The starting design is a nanobody set against the SSCRP protein from leotiomyceta, whose sequence here may be just one domain.

Target: MKTFTITTSLALLVATISAAPSSKRQFDVSVTFNGADGASYFQAFPADDSVQPITNPLSVSSISSPGGGFCSFFGADGSETVVIGDETSIVAPPQVQVSGSCQTE

Starting nanobody: DVQLQESGGGLVQAGGSLRLSCAASGSIDSMVVSGWWRQAPGKEREFVARIRRDVPPRLADSVKGRFTISIDSAENTLALQMNRLKPEDTAVYYCFAVGGGRYWGQGTQVTVSS

Co-folded model of the target and the binder:
């Protein structure tokens, strides 16, 4: 009736922590963000569904991926842009991107 | 919040055809993208096809030329036509949609016997 299960679980977890899972982490998706007049930047996103901040102030018109990922990107003005595999997706309207996440394709 | 429900799975001989349907509780046309993934026993999930407004559909190389993806706006359904099925197409097929979130159906089993 106390916190017994929590303490017991913690002790067991410490004993089993040494097990190494296979690394499905995997790879980063190197994503290119294209703006006006040939301006661009890239940023790598781990393919693990983690949300990553984007801090580059460039207004983005399209987003390109070399493949391997299923990615979503969110703009400062509310755009949602999805890039699946090797493709380029339009950001409508062009705007600064503020976050993104990728999982495996 | 969108609910997705697949139908049309079953057992079929190699070389046969099946048509999967995905019914959506919200407007499928308002989604940024929708499509199909599949998962065979003991394997990682595999992309099959996606469709979005105003661009050609994209299919995985393993199914290109055999599968066709379409949206029926009047019925608010997503479809996958699967022709010349092979034993390696055996999997649970999931429809998905993205728009304000990522949504997945519960899956429908496709089994292709040799």
């Amino acid at each position: 009736m106390k916190t017994f299960t929590i303490t017991t679980s913690l002790a067991l977890l410490v004993a089993t922590i040494s097990a190494a899972p296979s690394s499905k982490r995997q790879f980063d998706v190197s994503v290119t963000f294209n703006g006006a007049d040939g301006a661009s930047y890239f940023q790598a996103f781990p393919a693990d569904d983690s949300v990553q901040p984007i801090t580059n102030p460039l207004s983005v018109s399209s987003i390109s991926s070399p493949g391997g990922g299923f990615c979503s990107f969110f703009g400062a003005d509310g755009s949602e842009t999805v890039v699946i595999g090797d493709e380029t997706s339009i950001v409508a309207p062009p705007q600064v991107q503020v976050s993104g996440s990728c999982q495996t394709e | 919040d969108v609910q997705l429900q697949e139908s049309g799975g079953g057992l079929v001989q190699a070389g046969g055809s099946l048509r999967l349907s995905c019914a959506a509780s919200g407007s499928i046309d308002s989604m940024v993208v929708s499509g199909w993934w599949r998962q065979a026993p003991g394997k990682e999930r595999e992309f099959v096809a996606r469709i979005r407004r105003d661009v050609p559909p994209r299919l995985a190389d393993s199914v290109k030329g055999r599968f066709t993806i379409s949206i029926d706006s009047a019925e608010n359904t997503l479809a996958l036509q699967m022709n010349r099925l092979k034993p390696e197409d055996t999997a649970v097929y999931y429809c998905f949609a993205v728009g304000g979130g990522r949504y997945w159906g519960q899956g429908t089993q496709v089994t292709v016997s040799s």

Residues are numbered sequentially along each chain, not by an antibody scheme. Every structure and effect on binding described here comes from computation, not experiment.

The nanobody lies across the target's strands, covering a hydrophobic patch of Phe70, Val82 and Ile84 with its own Val32, Val33, Trp37, Phe47, Phe96 and Val98. From CDR2, Arg50 and Arg52 form salt bridges with the target's Glu87, and Arg58 hydrogen-bonds to the backbone of target Ile84. From CDR3, Arg102 pairs with the target's Asp49. This design is the running best as the trials begin.

What is the predicted verdict on R50T with F96M: a help, a hindrance, or neither for binding? A large hindrance. The binder's Arg50 bridges to target Glu87 and rests on Ile84, while its Phe96 lies against target Phe70 and Ile84. The variant cannot be placed on the target with confidence, so its contacts are unknown and neither mutation can be singled out.

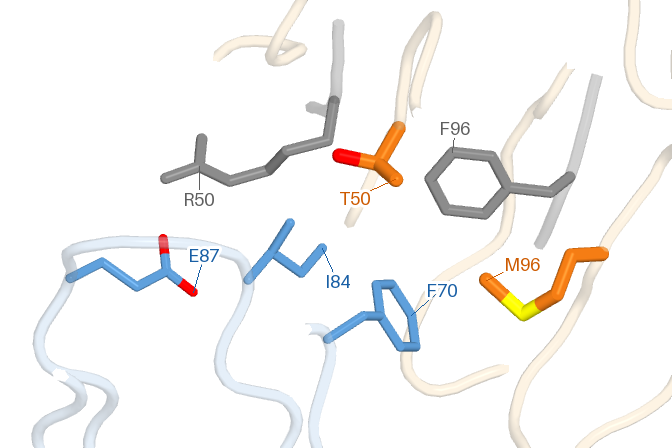
R50T and F96M near target Phe70, Ile84 and Glu87, with old side chains gray, new ones orange and target residues blue. Each close-up shows one of several predicted models, with close polar atoms joined by dashes; the discussion ignores those that don't recur across predictions.

Is the R58Y and R102Y variant expected to bind more tightly than the running best? No, far less tightly. Again no reliable pose emerges. The binder gives up Arg58's bond to the target backbone and Arg102's salt bridge with target Asp49. Removing positive charges may be costly against this acidic surface.

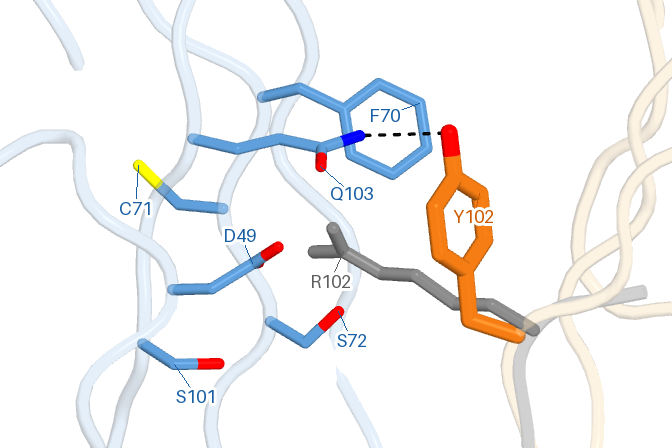
R102Y with target Asp49, Phe70, Ser72 and Gln103.

Is modelled binding enhanced by R52K with G99H? Yes, enhanced, and this becomes the running best. Lys52 in CDR2 keeps arginine's links to the target's Glu87, Ser89 and Val82 backbone. His99, like the glycine before it, only grazes target Glu80. The gains appear elsewhere: the binder's Arg58 reaches target Glu87, Gly101 bonds through its backbone to Glu80, and Arg102 trades the backbone of target Phe70 for that of Ser101. The pair may settle the loops more favorably, although binder Val33 slips off target Ile84.

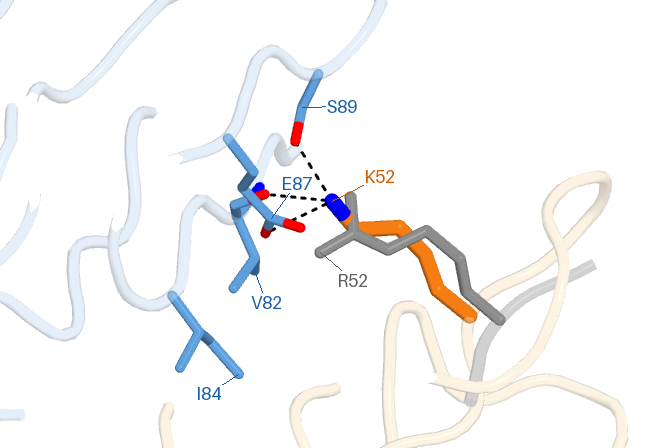
R52K with target Val82, Ile84, Glu87 and Ser89.

What do F96S and R102K do to predicted affinity? They raise it, and both are carried forward. Lys102 keeps the salt bridge to target Asp49 and the bonds to Ser101, dropping those to Ser72 and Gln103 but adding contact with Cys71. Ser96 gives up most of phenylalanine's packing, while the binder's Trp37 shifts from target Glu105 to Ile84. A smaller residue at 96 may let its neighbors fit better, though the credit cannot be divided.

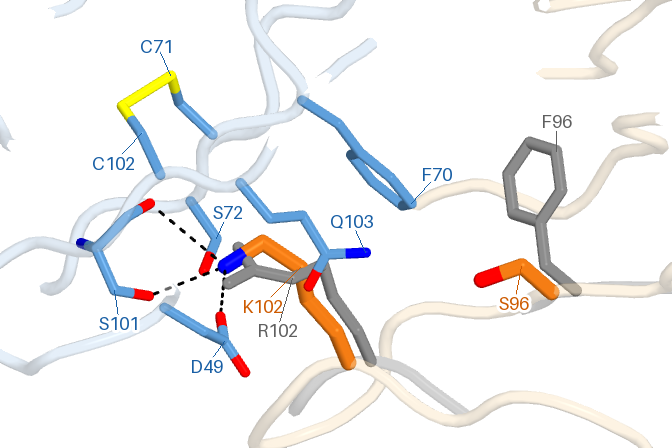
R102K and F96S with target Asp49, Phe70, Cys71 and Ser101.

Do V32T and G101R favor or disfavor computed binding? They do neither, and the running best stands. Threonine, similar in shape to valine, still sits against the target's Glu80 and Val82, and its hydroxyl adds a hydrogen bond to Glu80. Arg101 loses glycine's backbone bond to that same glutamate, so gain and loss may cancel.

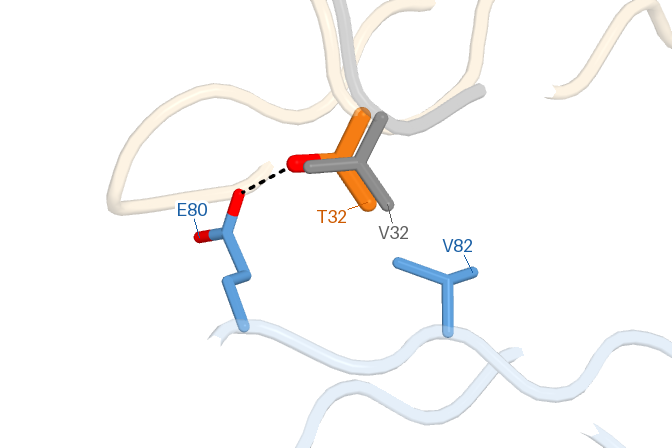
V32T with target Glu80 and Val82.

With V32L and R58P, does predicted binding drop? Yes, it drops sharply. Leu32 keeps valine's contacts and extends to target Thr81. Pro58, however, loses arginine's bond to the target's Ile84 backbone and its salt bridges with Glu87 and Glu105, and the binder's Phe47 leaves Ile84 too. Proline has no charge or hydrogen-bond donor and restricts the backbone, making it the likelier cause.

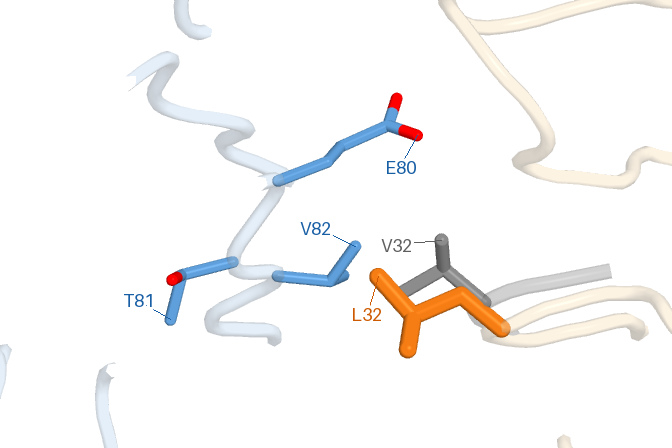
V32L with target Glu80, Thr81 and Val82.

Are R50K and K102Y a help, a hindrance, or neither in the model? A major hindrance. Lys50 preserves arginine's contacts with target Ile84 and Glu87. Tyr102 packs broadly and bonds to the backbone of the target's Phe70, Ser72 and Ser101, but it cannot form lysine's salt bridge with Asp49. The new bonds may be poor compensation for that charge pair, though a cost from Lys50 is not excluded.

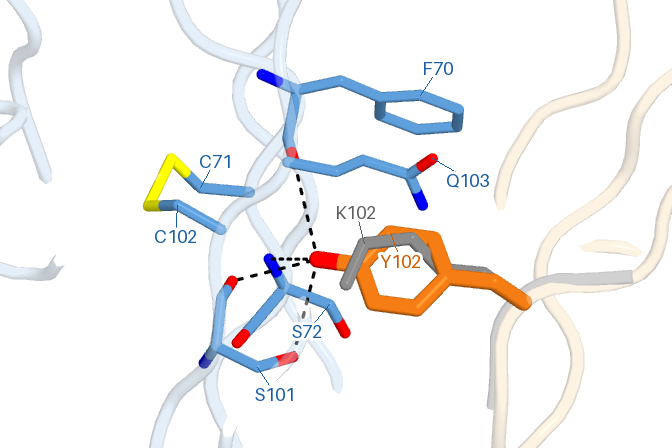
K102Y with target Phe70, Ser72, Ser101 and Gln103, the old binder laid onto the new pose.

Should the V33A and S34V variant bind more tightly than the running best? Yes, more tightly by prediction, and it takes over. Both positions lie in CDR1. Ala33 retreats from the target's Val82 and Ile84, position 34 has no lasting contact before or after, and the binder's framework Arg45 gains a hydrogen bond to target Gln103. The local contacts do not explain the gain; an indirect change in how the nanobody sits is possible.

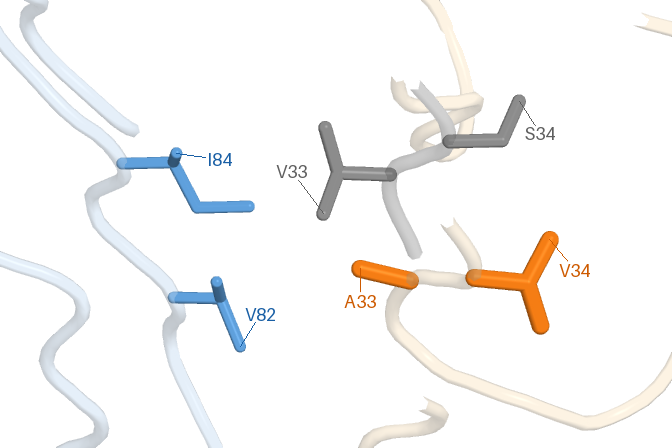
V33A and S34V with target Val82 and Ile84.

Do K52G and H99G enhance computed binding? No, it is greatly diminished, and no dependable pose is found. Glycine has no side chain to replace Lys52's links to the target's Val82, Glu87 and Ser89. His99 only brushes target Glu80, and the starting design has a pose with glycine there, so suspicion falls mainly on position 52.

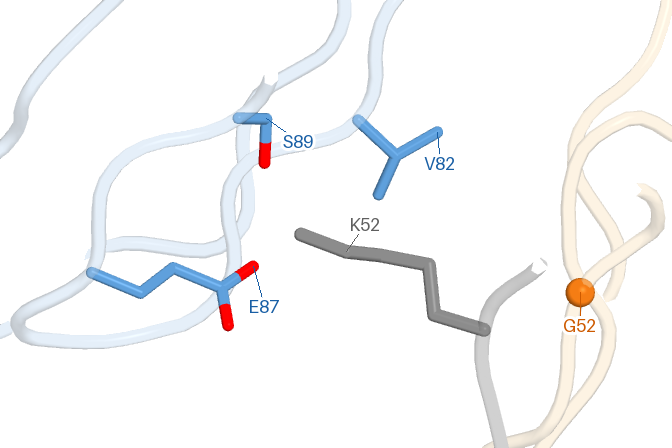
K52G with target Val82, Glu87 and Ser89.

What happens to expected affinity with G101R and K102M? It is much reduced, and the pose becomes uncertain. Methionine resembles lysine in length but has no charge for target Asp49 and no donor for Ser101. Gly101, whose backbone bonds to target Glu80, is also replaced, but G101R was tolerated alongside V32T. That points toward the loss of Lys102.

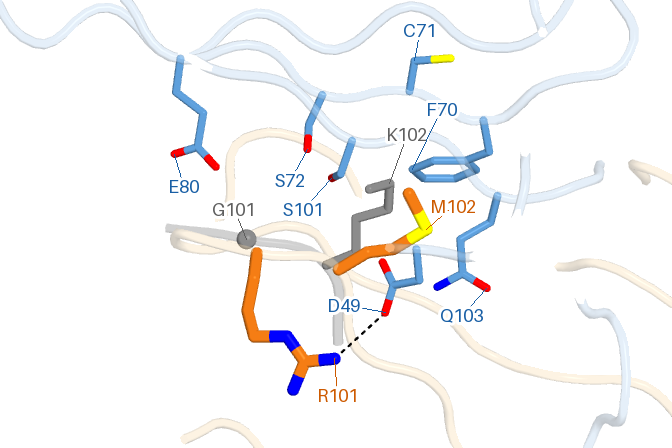
K102M and G101R with target Asp49, Phe70, Glu80 and Ser101.

Does the model have H99Y and G101W favoring or disfavoring binding? Disfavoring it. Tyr99 makes no more of target Glu80 than histidine does. Trp101 reaches the target's Met1 but loses glycine's backbone bond to Glu80, and the binder's Val98 also pulls away from that residue. The bulky rings may disturb the close approach of CDR3.

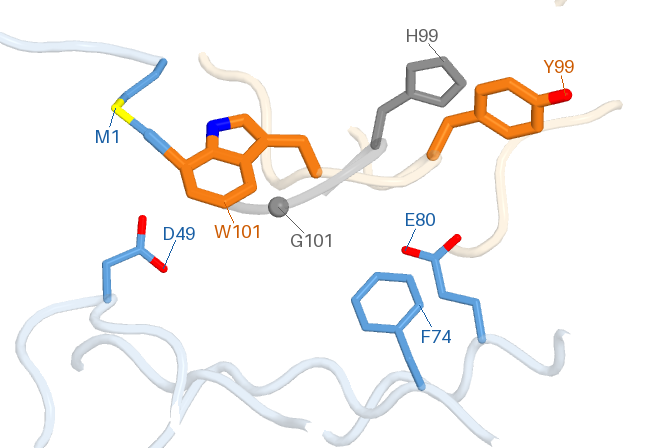
G101W and H99Y with target Met1, Asp49, Phe74 and Glu80.

Does computed binding drop with R50H and G101S? Yes, it drops steeply. His50 still rests on target Ile84 but, being shorter and mostly uncharged, loses the salt bridge to Glu87. Ser101 in the binder loses the backbone bond to target Glu80. The binder's Val98 and Arg58 also let go of target Glu80 and Glu105 respectively, so the damage may be spread across both loops.

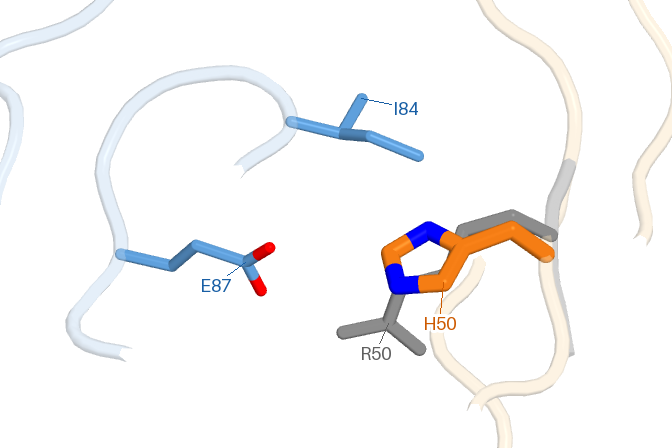
R50H with target Ile84 and Glu87.

What is the predicted verdict on R50H paired with R58F? A severe hindrance. His50 again keeps target Ile84 and loses Glu87. Phe58 finds no stable contact, where arginine holds the target's Ile84 backbone and Glu105. CDR2 thus sheds much of its positive charge beside acidic residues, and an aromatic ring appears to be no substitute.

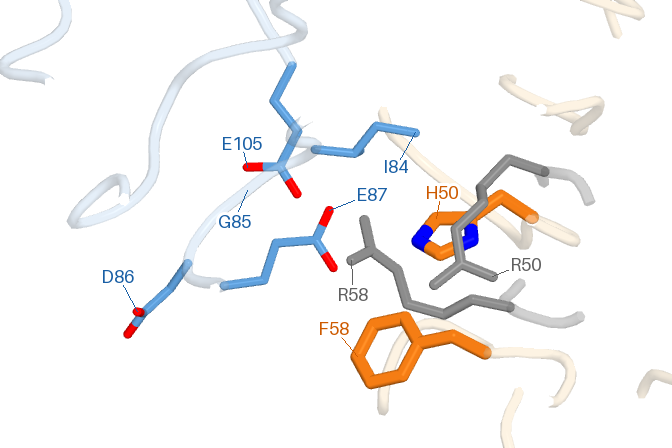
R58F and R50H with target Ile84, Asp86, Glu87 and Glu105.

Is the K52A and S96F variant modelled to bind more tightly than the running best? No, much less tightly. Ala52 is too short and nonpolar to keep lysine's links to the target's Val82, Glu87 and Ser89. Phe96 regains its packing on target Phe70 and Ile84, but the binder's Arg45 and Phe47 lose target Gln103 and Glu105 respectively. As with glycine, stripping position 52 looks costly, though Phe96 may contribute.

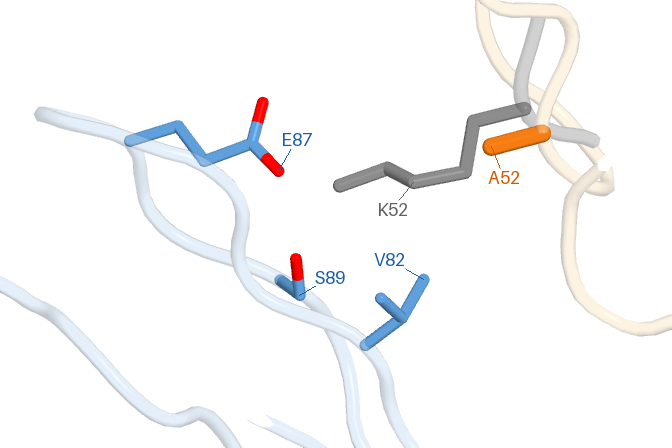
K52A with target Val82, Glu87 and Ser89.

Is predicted binding enhanced by G100K with K102Y? No, diminished. Lys100 keeps glycine's backbone bond to target Glu80 without adding a salt bridge. Tyr102 again makes its backbone bonds and broad packing, and again forfeits target Asp49. The repeat strengthens the inference that binder position 102 needs a positive charge.

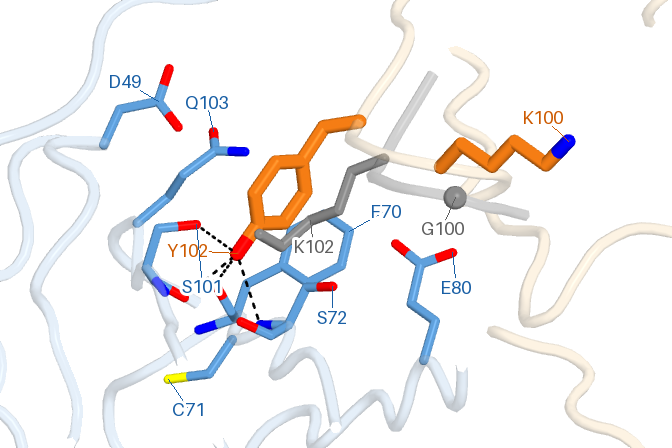
K102Y and G100K with target Asp49, Phe70, Ser72 and Glu80.

What do R50V and H99D do to computed affinity? They leave it about where it is, so the running best stays. Val50 keeps contact with target Ile84 but loses Glu87, Asp99 puts a negative charge near target Glu80, and the binder's Arg58 loses target Glu105. These contacts would suggest a setback and do not explain the result. The salt bridge from position 50 seems dispensable here, so its loss alone cannot account for the threonine and histidine outcomes.

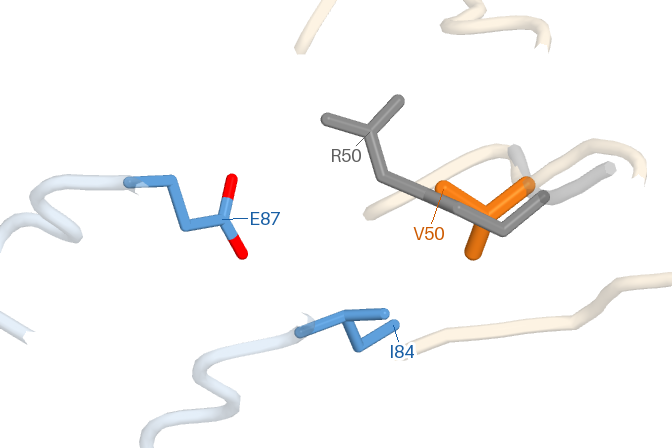
R50V with target Ile84 and Glu87.

Do S96F and K102R favor or disfavor predicted binding? They disfavor it. Phe96 returns to the target's Phe70 and Ile84, and Arg102 keeps Asp49 and regains bonds to Ser72 and Gln103 while leaving Cys71. Yet the binder's Arg45 and Phe47 lose target Gln103 and Glu105, just as in the other S96F trial. This suggests the large ring gains its contacts at the framework's expense.

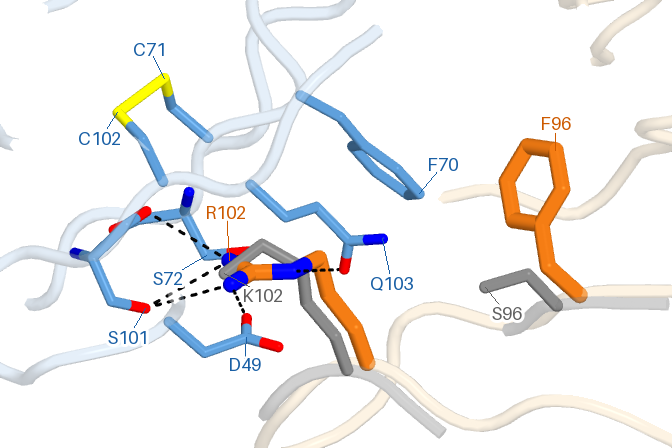
K102R and S96F with target Asp49, Phe70, Ser72 and Gln103.

The best design overall carries V33A, S34V, R52K, F96S, G99H and R102K. It is predicted to bind far better than the start, with a confidently modelled interface.

Final nanobody: DVQLQESGGGLVQAGGSLRLSCAASGSIDSMVAVGWWRQAPGKEREFVARIKRDVPPRLADSVKGRFTISIDSAENTLALQMNRLKPEDTAVYYCSAVHGGKYWGQGTQVTVSS

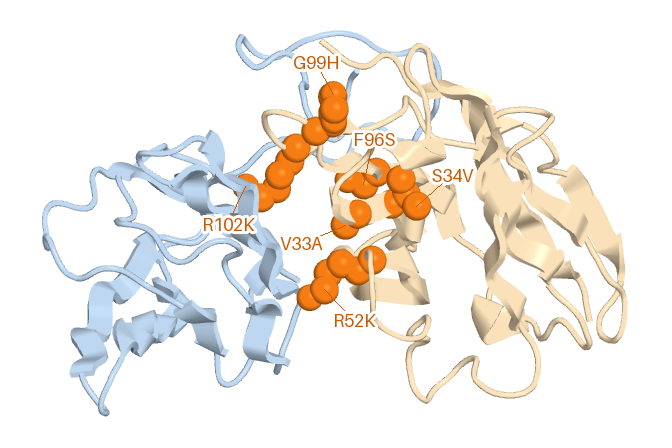
The final complex, with the target pale blue, the binder pale orange and side chains that differ from the start as orange spheres.

For this target, the predictions favor a hydrophobic center ringed by positive charge. The binder's Val32, Trp37, Phe47, Val98 and Trp104 cover the target's Phe70, Val82 and Ile84. Around them, Lys52 serves target Glu87 and Ser89, Arg58 serves Glu105 and the Ile84 backbone, and Lys102 serves Asp49 and Ser101. The framework adds Glu44 against target Arg25 and Arg45 against Gln103. Arg50 is favored too, although valine is tolerated there alongside Asp99.

The predictions also favor small residues at binder positions 33 and 96, and glycines at 100 and 101, whose backbones bond to target Glu80. They argue against uncharged replacements at 52, 58 and 102, histidine at 50, and aromatic bulk added merely to gain contacts. Because every mutation is tested with a partner, these preferences remain inferences, firmest where different pairings agree.